Substitutions in a minibinder against a DUF4136 domain-containing protein

Target sequence: MLILTTASSAACTGSQDENFDTFFARFSTSMSFALSRMPPVVPSSRVVDGKDEPVTVQTRTSRAEFRRAGTLESQMRRNGLKAQKVRESATVVEVVIVRPDTDWQVSYSFGLKARCWYLRRIDDPSL

Starting binder sequence: MTKEKKQRKLVYKIIYKAEKIMRLNPEAAVKLGGAYFLLIRMARGEKITKEELEKYLDNQKKFGDVFVLFKELIEVVGQ

Modelled complex:
Amino acid sequence: MLILTTASSAACTGSQDENFDTFFARFSTSMSFALSRMPPVVPSSRVVDGKDEPVTVQTRTSRAEFRRAGTLESQMRRNGLKAQKVRESATVVEVVIVRPDTDWQVSYSFGLKARCWYLRRIDDPSL
Amino acid sequence: MTKEKKQRKLVYKIIYKAEKIMRLNPEAAVKLGGAYFLLIRMARGEKITKEELEKYLDNQKKFGDVFVLFKELIEVVGQ
Repeated sequence: MLILTTASSAACTGSQDENFDTFFARFSTSMSFALSRMPPVVPSSRVVDGKDEPVTVQTRTSRAEFRRAGTLESQMRRNGLKAQKVRESATVVEVVIVRPDTDWQVSYSFGLKARCWYLRRIDDPSL
Repeated sequence: MTKEKKQRKLVYKIIYKAEKIMRLNPEAAVKLGGAYFLLIRMARGEKITKEELEKYLDNQKKFGDVFVLFKELIEVVGQ
């Protein structure tokens, strides 16, 4: 018996965990999809000069701010950036968007929840 | 700002930036590693000469902001 299957499910409705690489490709290219996969406000951080050592400051990234920055794919193409997974497990993936040979980078941390991937944090350690 | 304070801020800033670059790029780890560990020794209180720092300057050329800051550090140490 031949079973013809198409891409079997929209995210979150399948019987298997969503594939991260497929998710990230969609997340990076579709603003509406990206916004559907993050909370209204994403916990975030950035780094500033401190008295002696650089200091991490906790901050927030709204969906509106994310939309204004443009899709990740457009930012990467416009600015010569590359994406690199720096941590990967069954339920957490961290992707860094980096300008090669510089310390300019932004980390996007994703978590698996109910079989689908969601953006959990944005961390900008650039100084 | 005193010379000592300026030197310490530059050392920490260079260490921080180098760590971010090296984490993502093995070639950078090779090229920046010597200077990085030298600056760790400086941060711990070892006296490091201008001449010792200068040995690592060319290794930094590719890494823009790090190179600029490293040159500034050499100038401060040589005052």

The target is a DUF4136 domain-containing protein, or possibly one domain of it, and the binder is a helical minibinder of 79 residues. The structures and the effect of every substitution are computed, with no laboratory measurement.

The site spans strands and loops of the target. It includes a nonpolar group (V47, P54, P125 and L127), a charged stretch from D49 to E53, an acidic loop from D101 to D103, and a strand surface around Q84, V96, V98 and Q105. The starting binder, which is the first working design, lays helix 1 across this site, while its loop residues K62 and F63 reach target D101. All substitutions are in the binder.

The first design is K20→Q + R23→Q, in helix 1. K20 rests against target P125 and shares a backbone hydrogen bond with target Q105, while R23 has no lasting contact. The pair is expected to weaken the complex and is not kept. No reliable bound arrangement emerges, though losing positive charge near an acidic site may contribute.

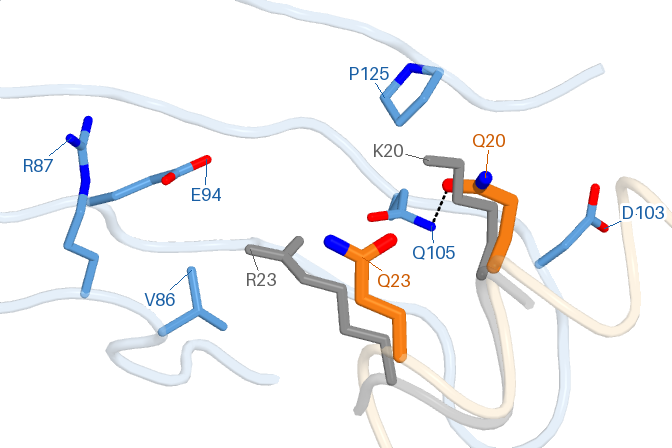
K20→Q + R23→Q is shown with old side chains in gray, new ones in orange, and target residues, including D103, Q105 and P125, in blue. Each close-up shows one of several predicted models, with close polar atoms joined by dashes; some don't hold up in repeat predictions, and the text doesn't count them.

K17→D + R23→V changes R23 together with a helix 1 lysine that forms a salt bridge to target D103 and a hydrogen bond to the backbone of target L127. Taken together, the substitutions appear in the prediction to disfavor binding strongly, and are dropped. The binder cannot be placed with confidence, plausibly because an aspartate would repel target D103.

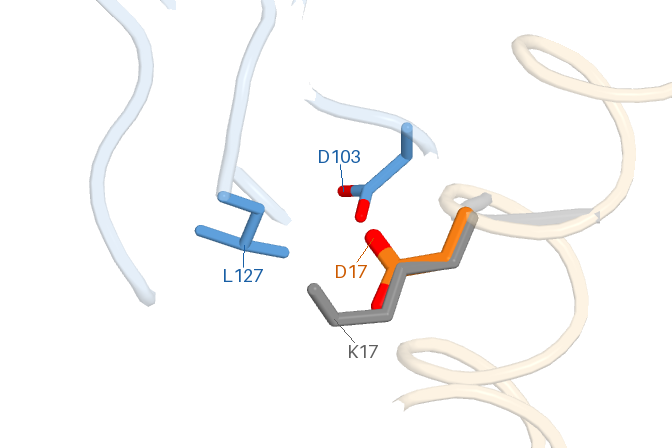
K17→D is laid onto the earlier design's pose, beside target D103 and L127.

In Y12→R + I21→N, both in helix 1, the original tyrosine touches target E53 and the isoleucine lies against target T102 and D103. Compared with the working design, the pair produces much looser predicted binding and is discarded. The new contacts are uncertain, and this design alone cannot separate the two effects.

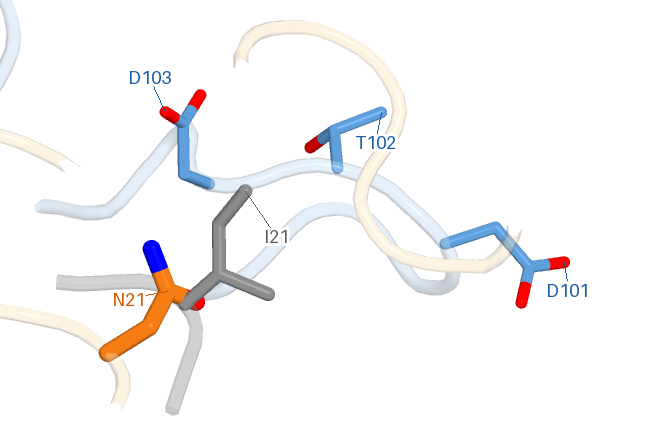
I21→N is shown with target D101, T102 and D103.

Y16→G + F63→R replaces two aromatic residues. Y16, in helix 1, sits among target V47, P54, P125 and L127 and hydrogen bonds to the P125 backbone, while F63 leans on target D101. Relative to the working design, the pair makes the modelled interaction far weaker and is not kept. No dependable pose results. Glycine probably leaves the nonpolar group uncovered and loosens the helix, although the arginine may share responsibility.

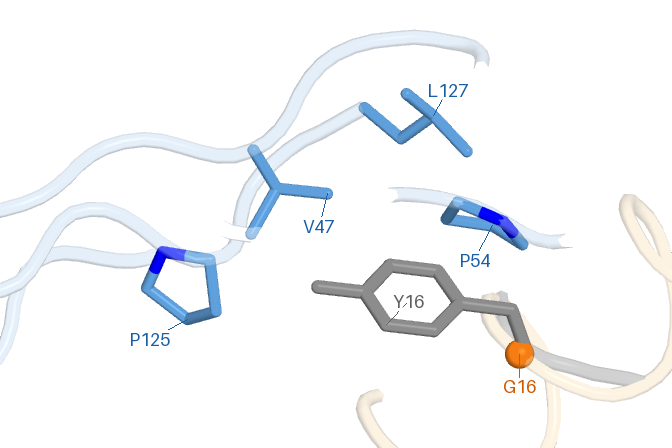
Y16→G is laid onto the earlier design's pose, among target V47, P54, P125 and L127.

V68→E alters a helix 4 residue with no persistent target contact. The substitution roughly spares predicted affinity, and the working design stays as it is. The glutamate also stays clear of the target, which likely explains the neutral result.

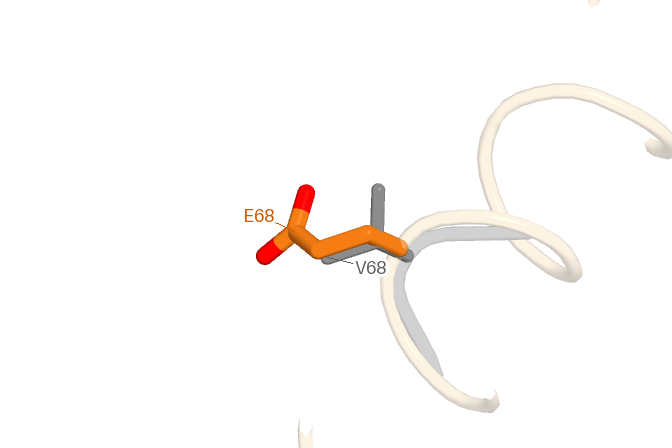
V68→E is shown with no target residue close enough to draw.

Y12→R alone replaces the tyrosine that touches target E53. The computed interaction gains strength, and this variant becomes the working design. R12 hydrogen bonds to the backbone of target D52, and its charge may suit that mostly acidic stretch. This points to I21→N as the damaging part of the earlier pair, probably through lost packing against target T102 and D103.

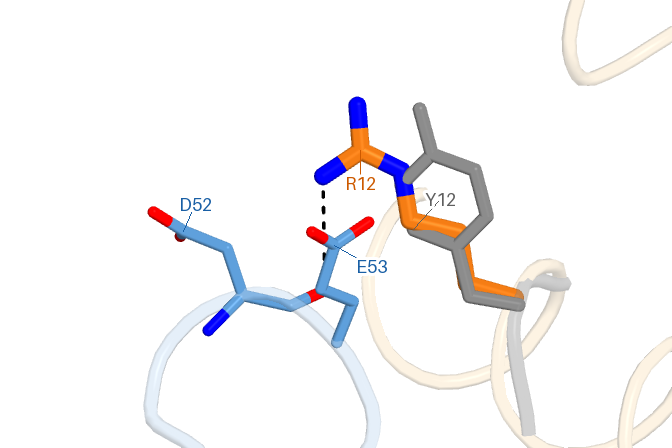
Y12→R is shown with target D52 and E53.

K20→F replaces a lysine that now lies against target D103 and P125, with its backbone hydrogen bond to target Q105 intact. The substitution is expected to weaken the complex greatly and is dropped. The binder has no well-defined placement, suggesting that a rigid ring fits this space poorly.

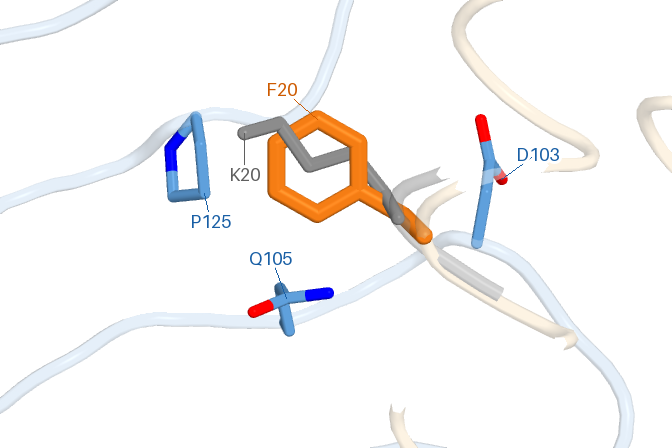
K20→F is shown with target D103, Q105 and P125.

K20→Q + L24→T changes the same lysine along with a helix 1 leucine that covers target Q84, V96, V98 and Q105. As modelled, the pair appears to disfavor binding and is not kept. Q20 retains the lysine's contacts, whereas T24 gains a backbone hydrogen bond with target Q84 but packs only against V96 and V98. Elsewhere, binder Y16 gains contact with target P125, and binder K17 loses its hydrogen bond to target L127. That loss or the threonine's smaller reach could explain the outcome.

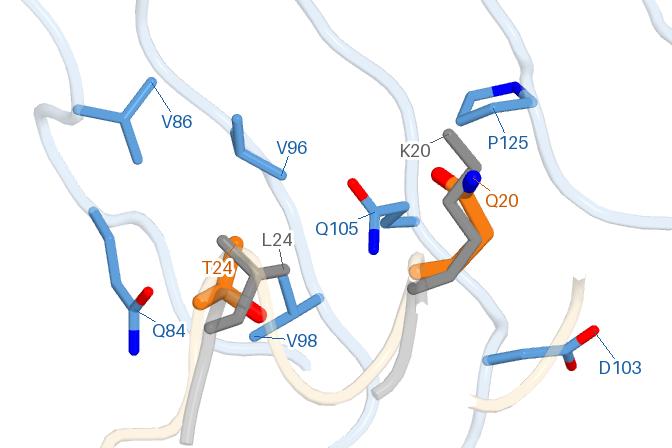
K20→Q + L24→T is shown with target residues including Q84, V96, V98, D103, Q105 and P125.

L24→I + F63→L alters that leucine on the target strands and the phenylalanine beside target D101. Compared with the working design, it produces looser predicted binding and is discarded. I24 has a backbone hydrogen bond with target Q84 but packs only against V98, and L63 makes no steady contact. Target D101 also loses its hydrogen bond from binder N25 and its salt bridge with binder K62, so both regions may contribute.

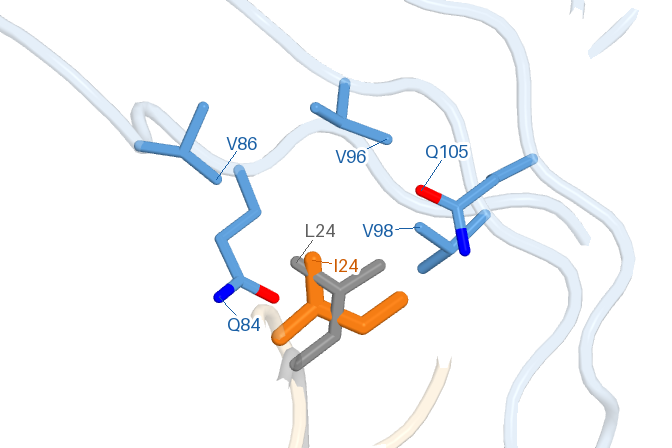
L24→I is shown with target Q84, V86, V96, V98 and Q105.

E19→D + K20→L changes neighbors in helix 1. E19 has no lasting contact, while K20 meets target D103, P125 and, through the backbone hydrogen bond, Q105. Relative to the working design, the pair makes the predicted interaction stronger, and both substitutions are carried forward. L20 keeps the lysine's contacts and adds packing against target Q105, while D19 stays off the target. A closer fit of leucine is a plausible reason, but neither substitution is isolated.

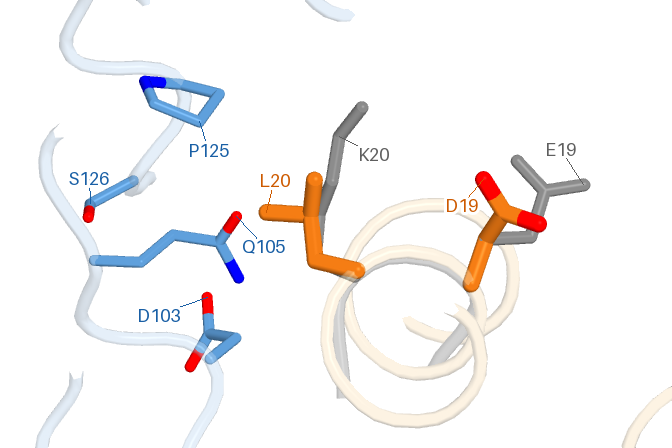
E19→D + K20→L is shown with target D103, Q105, P125 and S126.

A29→K replaces a helix 2 alanine that makes no regular target contact. The substitution compromises predicted affinity and is dropped. The lysine makes none either, so the contacts do not explain the loss.

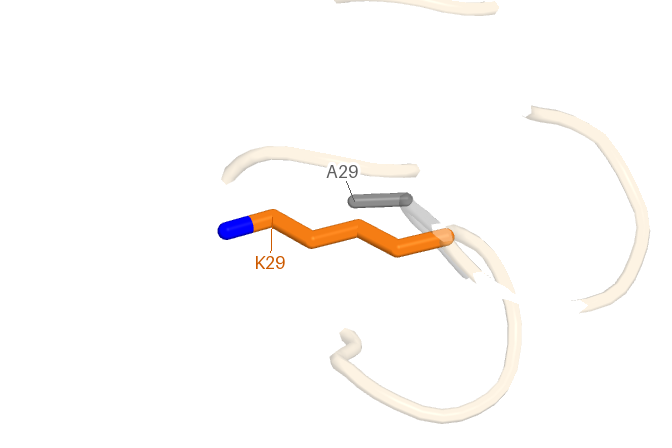
A29→K is shown with no target residue near enough to draw.

In R12→I + G64→K, the arginine by now only grazes target D52, and the helix 4 glycine has no stable contact. The modelled interaction gains strength over the working design, and both substitutions are adopted. I12 rests against target E53, while K64 remains out of contact. Renewed packing, a steadier helix 4 or longer-range attraction to the acidic site could each be responsible.

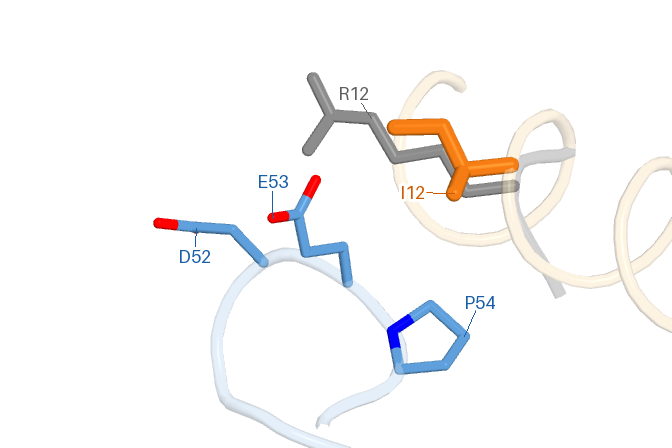
R12→I is shown with target D52, E53 and P54.

L20→Y + F63→H replaces the leucine among target D103, Q105 and P125 and the phenylalanine on target D101. The pair is expected to weaken the complex severely and is not kept. No trustworthy pose is obtained. As with phenylalanine, a ring at binder position 20 may be hard to accommodate, though the histidine's part is unknown.

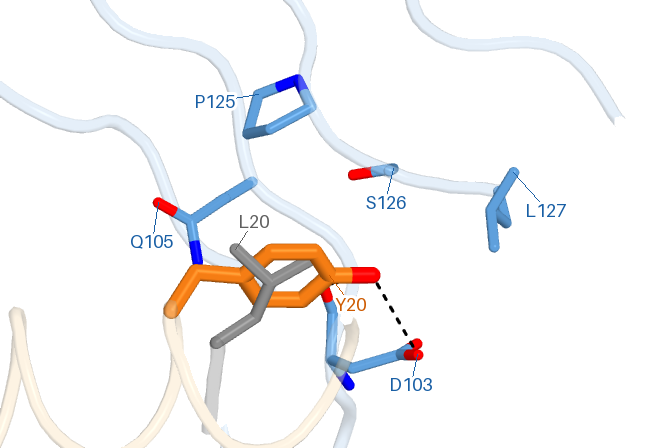
L20→Y is shown with target D103, Q105, P125, S126 and L127.

K17→Y + L24→I changes the lysine linking target D103 and L127 and the leucine covering target Q84, V96, V98 and Q105. Together they appear to disfavor computed binding strongly, and are discarded. The bound arrangement is uncertain, but both may matter, since tyrosine cannot form the salt bridge and I24 covered less of the strands earlier.

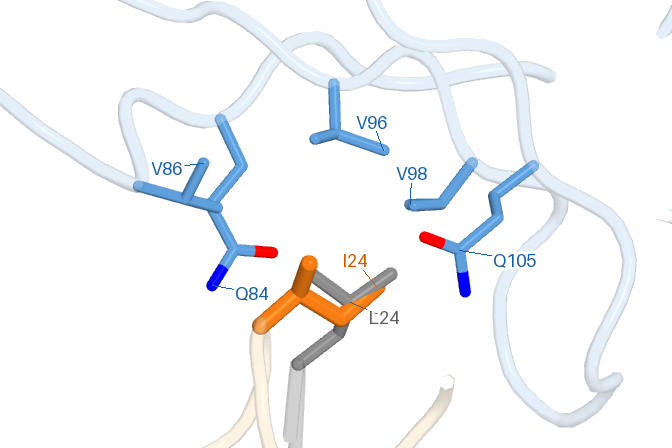
L24→I is shown beside target Q84, V86, V96, V98 and Q105.

L20→M alone exchanges the leucine touching target D103, Q105 and P125. Compared with the working design, it produces much looser predicted binding and is dropped. M20 keeps the backbone hydrogen bond and its contacts with target D103 and P125, but no longer packs against Q105, and binder Y16 loses target V47. Shape seems to matter beyond nonpolar character, although these modest changes hardly explain so large a loss.

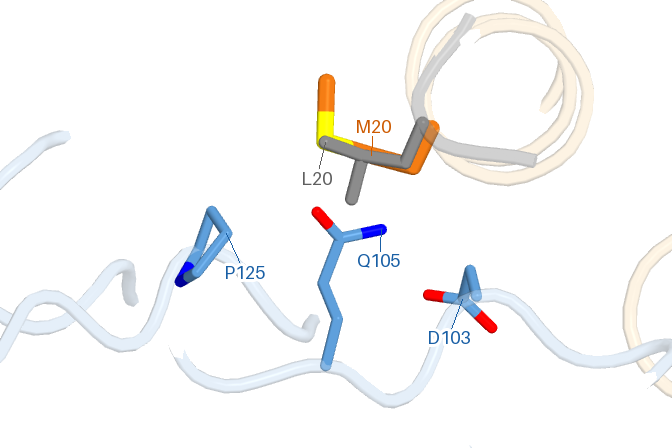
L20→M is shown with target D103, Q105 and P125.

K17→E + L20→H alters two residues that both touch target D103, the lysine through a salt bridge. Relative to the working design, the pair makes the modelled interaction far weaker and is not kept. The new contacts cannot be assigned reliably. Charge repulsion at binder position 17 and a ring at position 20 are both likely causes, consistent with earlier designs.

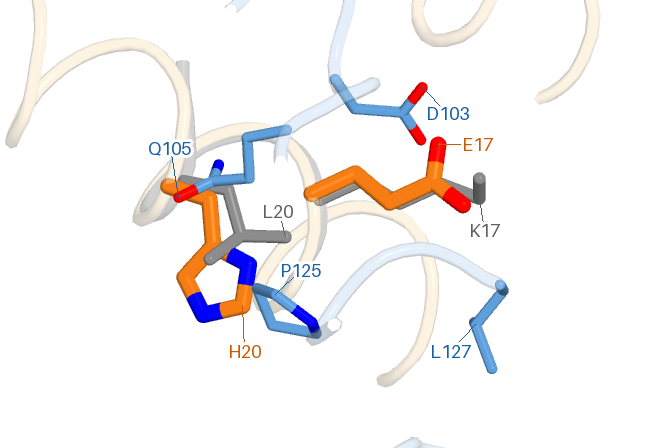
K17→E + L20→H is shown with target D103, Q105, P125 and L127.

L24→E + K62→R replaces the leucine on the target strands and the loop lysine that forms a salt bridge with target D101. The pair severely compromises predicted affinity and is discarded. The binder finds no convincing pose. Arginine preserves the positive charge, so the likelier cause is a carboxylate placed against target V96 and V98.

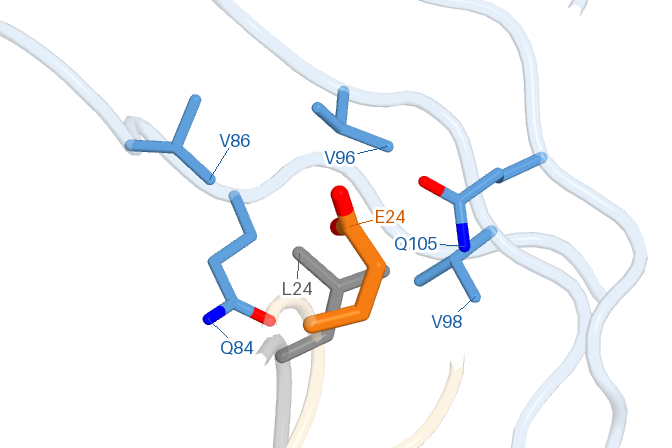
L24→E is laid onto the earlier design's pose, with target Q84, V86, V96, V98 and Q105.

In K9→R + L20→I, the helix 1 lysine only brushes target G50 and K51, and the leucine meets target D103, Q105 and P125. The computed interaction loses strength against the working design, which is retained. R9 hydrogen bonds to the backbone of target K51, I20 keeps the leucine's contacts, and binder L24 also reaches target V86. These contacts do not account for the decline.

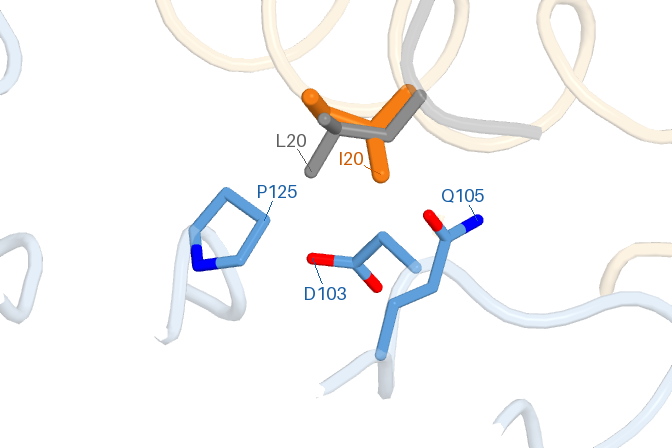
L20→I is shown with target D103, Q105 and P125.

L20→K + F63→Y restores lysine in place of that same leucine and adds a hydroxyl to the ring beside target D101. The pair is expected to leave the strength of the complex about unchanged and is not adopted. K20 keeps only target P125 and the backbone hydrogen bond with Q105. Y63 still rests on target D101, while binder K62 loses its salt bridge there. The tyrosine may offset these losses, but the contacts do not show how.

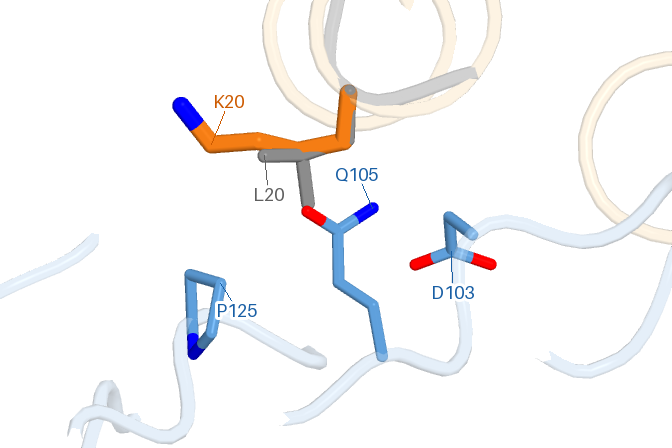
L20→K is shown with target D103, Q105 and P125.

The best design overall differs from the start by Y12→I + E19→D + K20→L + G64→K. It is predicted to bind far better than the starting binder, and its interface is modelled with confidence.

Final binder sequence: MTKEKKQRKLVIKIIYKADLIMRLNPEAAVKLGGAYFLLIRMARGEKITKEELEKYLDNQKKFKDVFVLFKELIEVVGQ

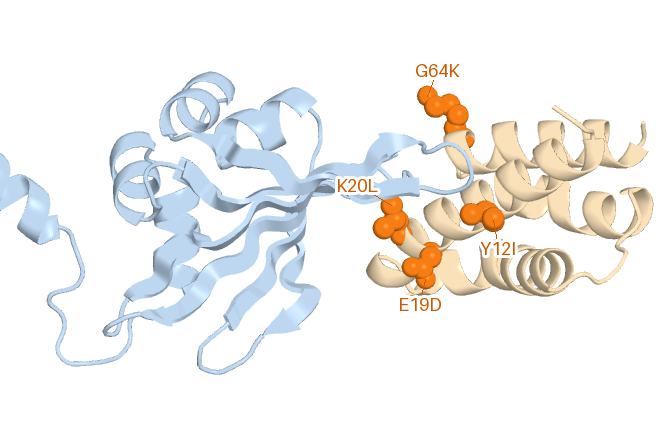
The whole final complex is shown with the target in pale blue, the binder in pale orange, and side chains that differ from the start as orange spheres.

For this target, the predictions favor an interface carried by binder helix 1, with nonpolar packing flanked by positive charges. Binder Y16 covers the target's nonpolar group, I21 packs against the acidic loop and L24 spans the strands. Binder K13, K17 and K62 pair with target D49, D103 and D101, respectively, and an aromatic residue at position 63, phenylalanine or tyrosine, keeps contact with target D101. Support for these roles comes from modelled contacts and paired substitutions, and K13 is never varied. At binder position 12, arginine is favored over tyrosine, and isoleucine does better still when accompanied by K64. Position 20 is selective, favoring leucine in the company of D19, with lysine comparable when paired with Y63.

The predictions argue most directly against phenylalanine or methionine at binder position 20, asparagine at 21 and lysine at 29. With less certainty, because the substitutions come in pairs, they also disfavor glycine at 16, an acidic residue or tyrosine at 17, glutamine, isoleucine or other rings at 20, and a β-branched or acidic side chain at 24.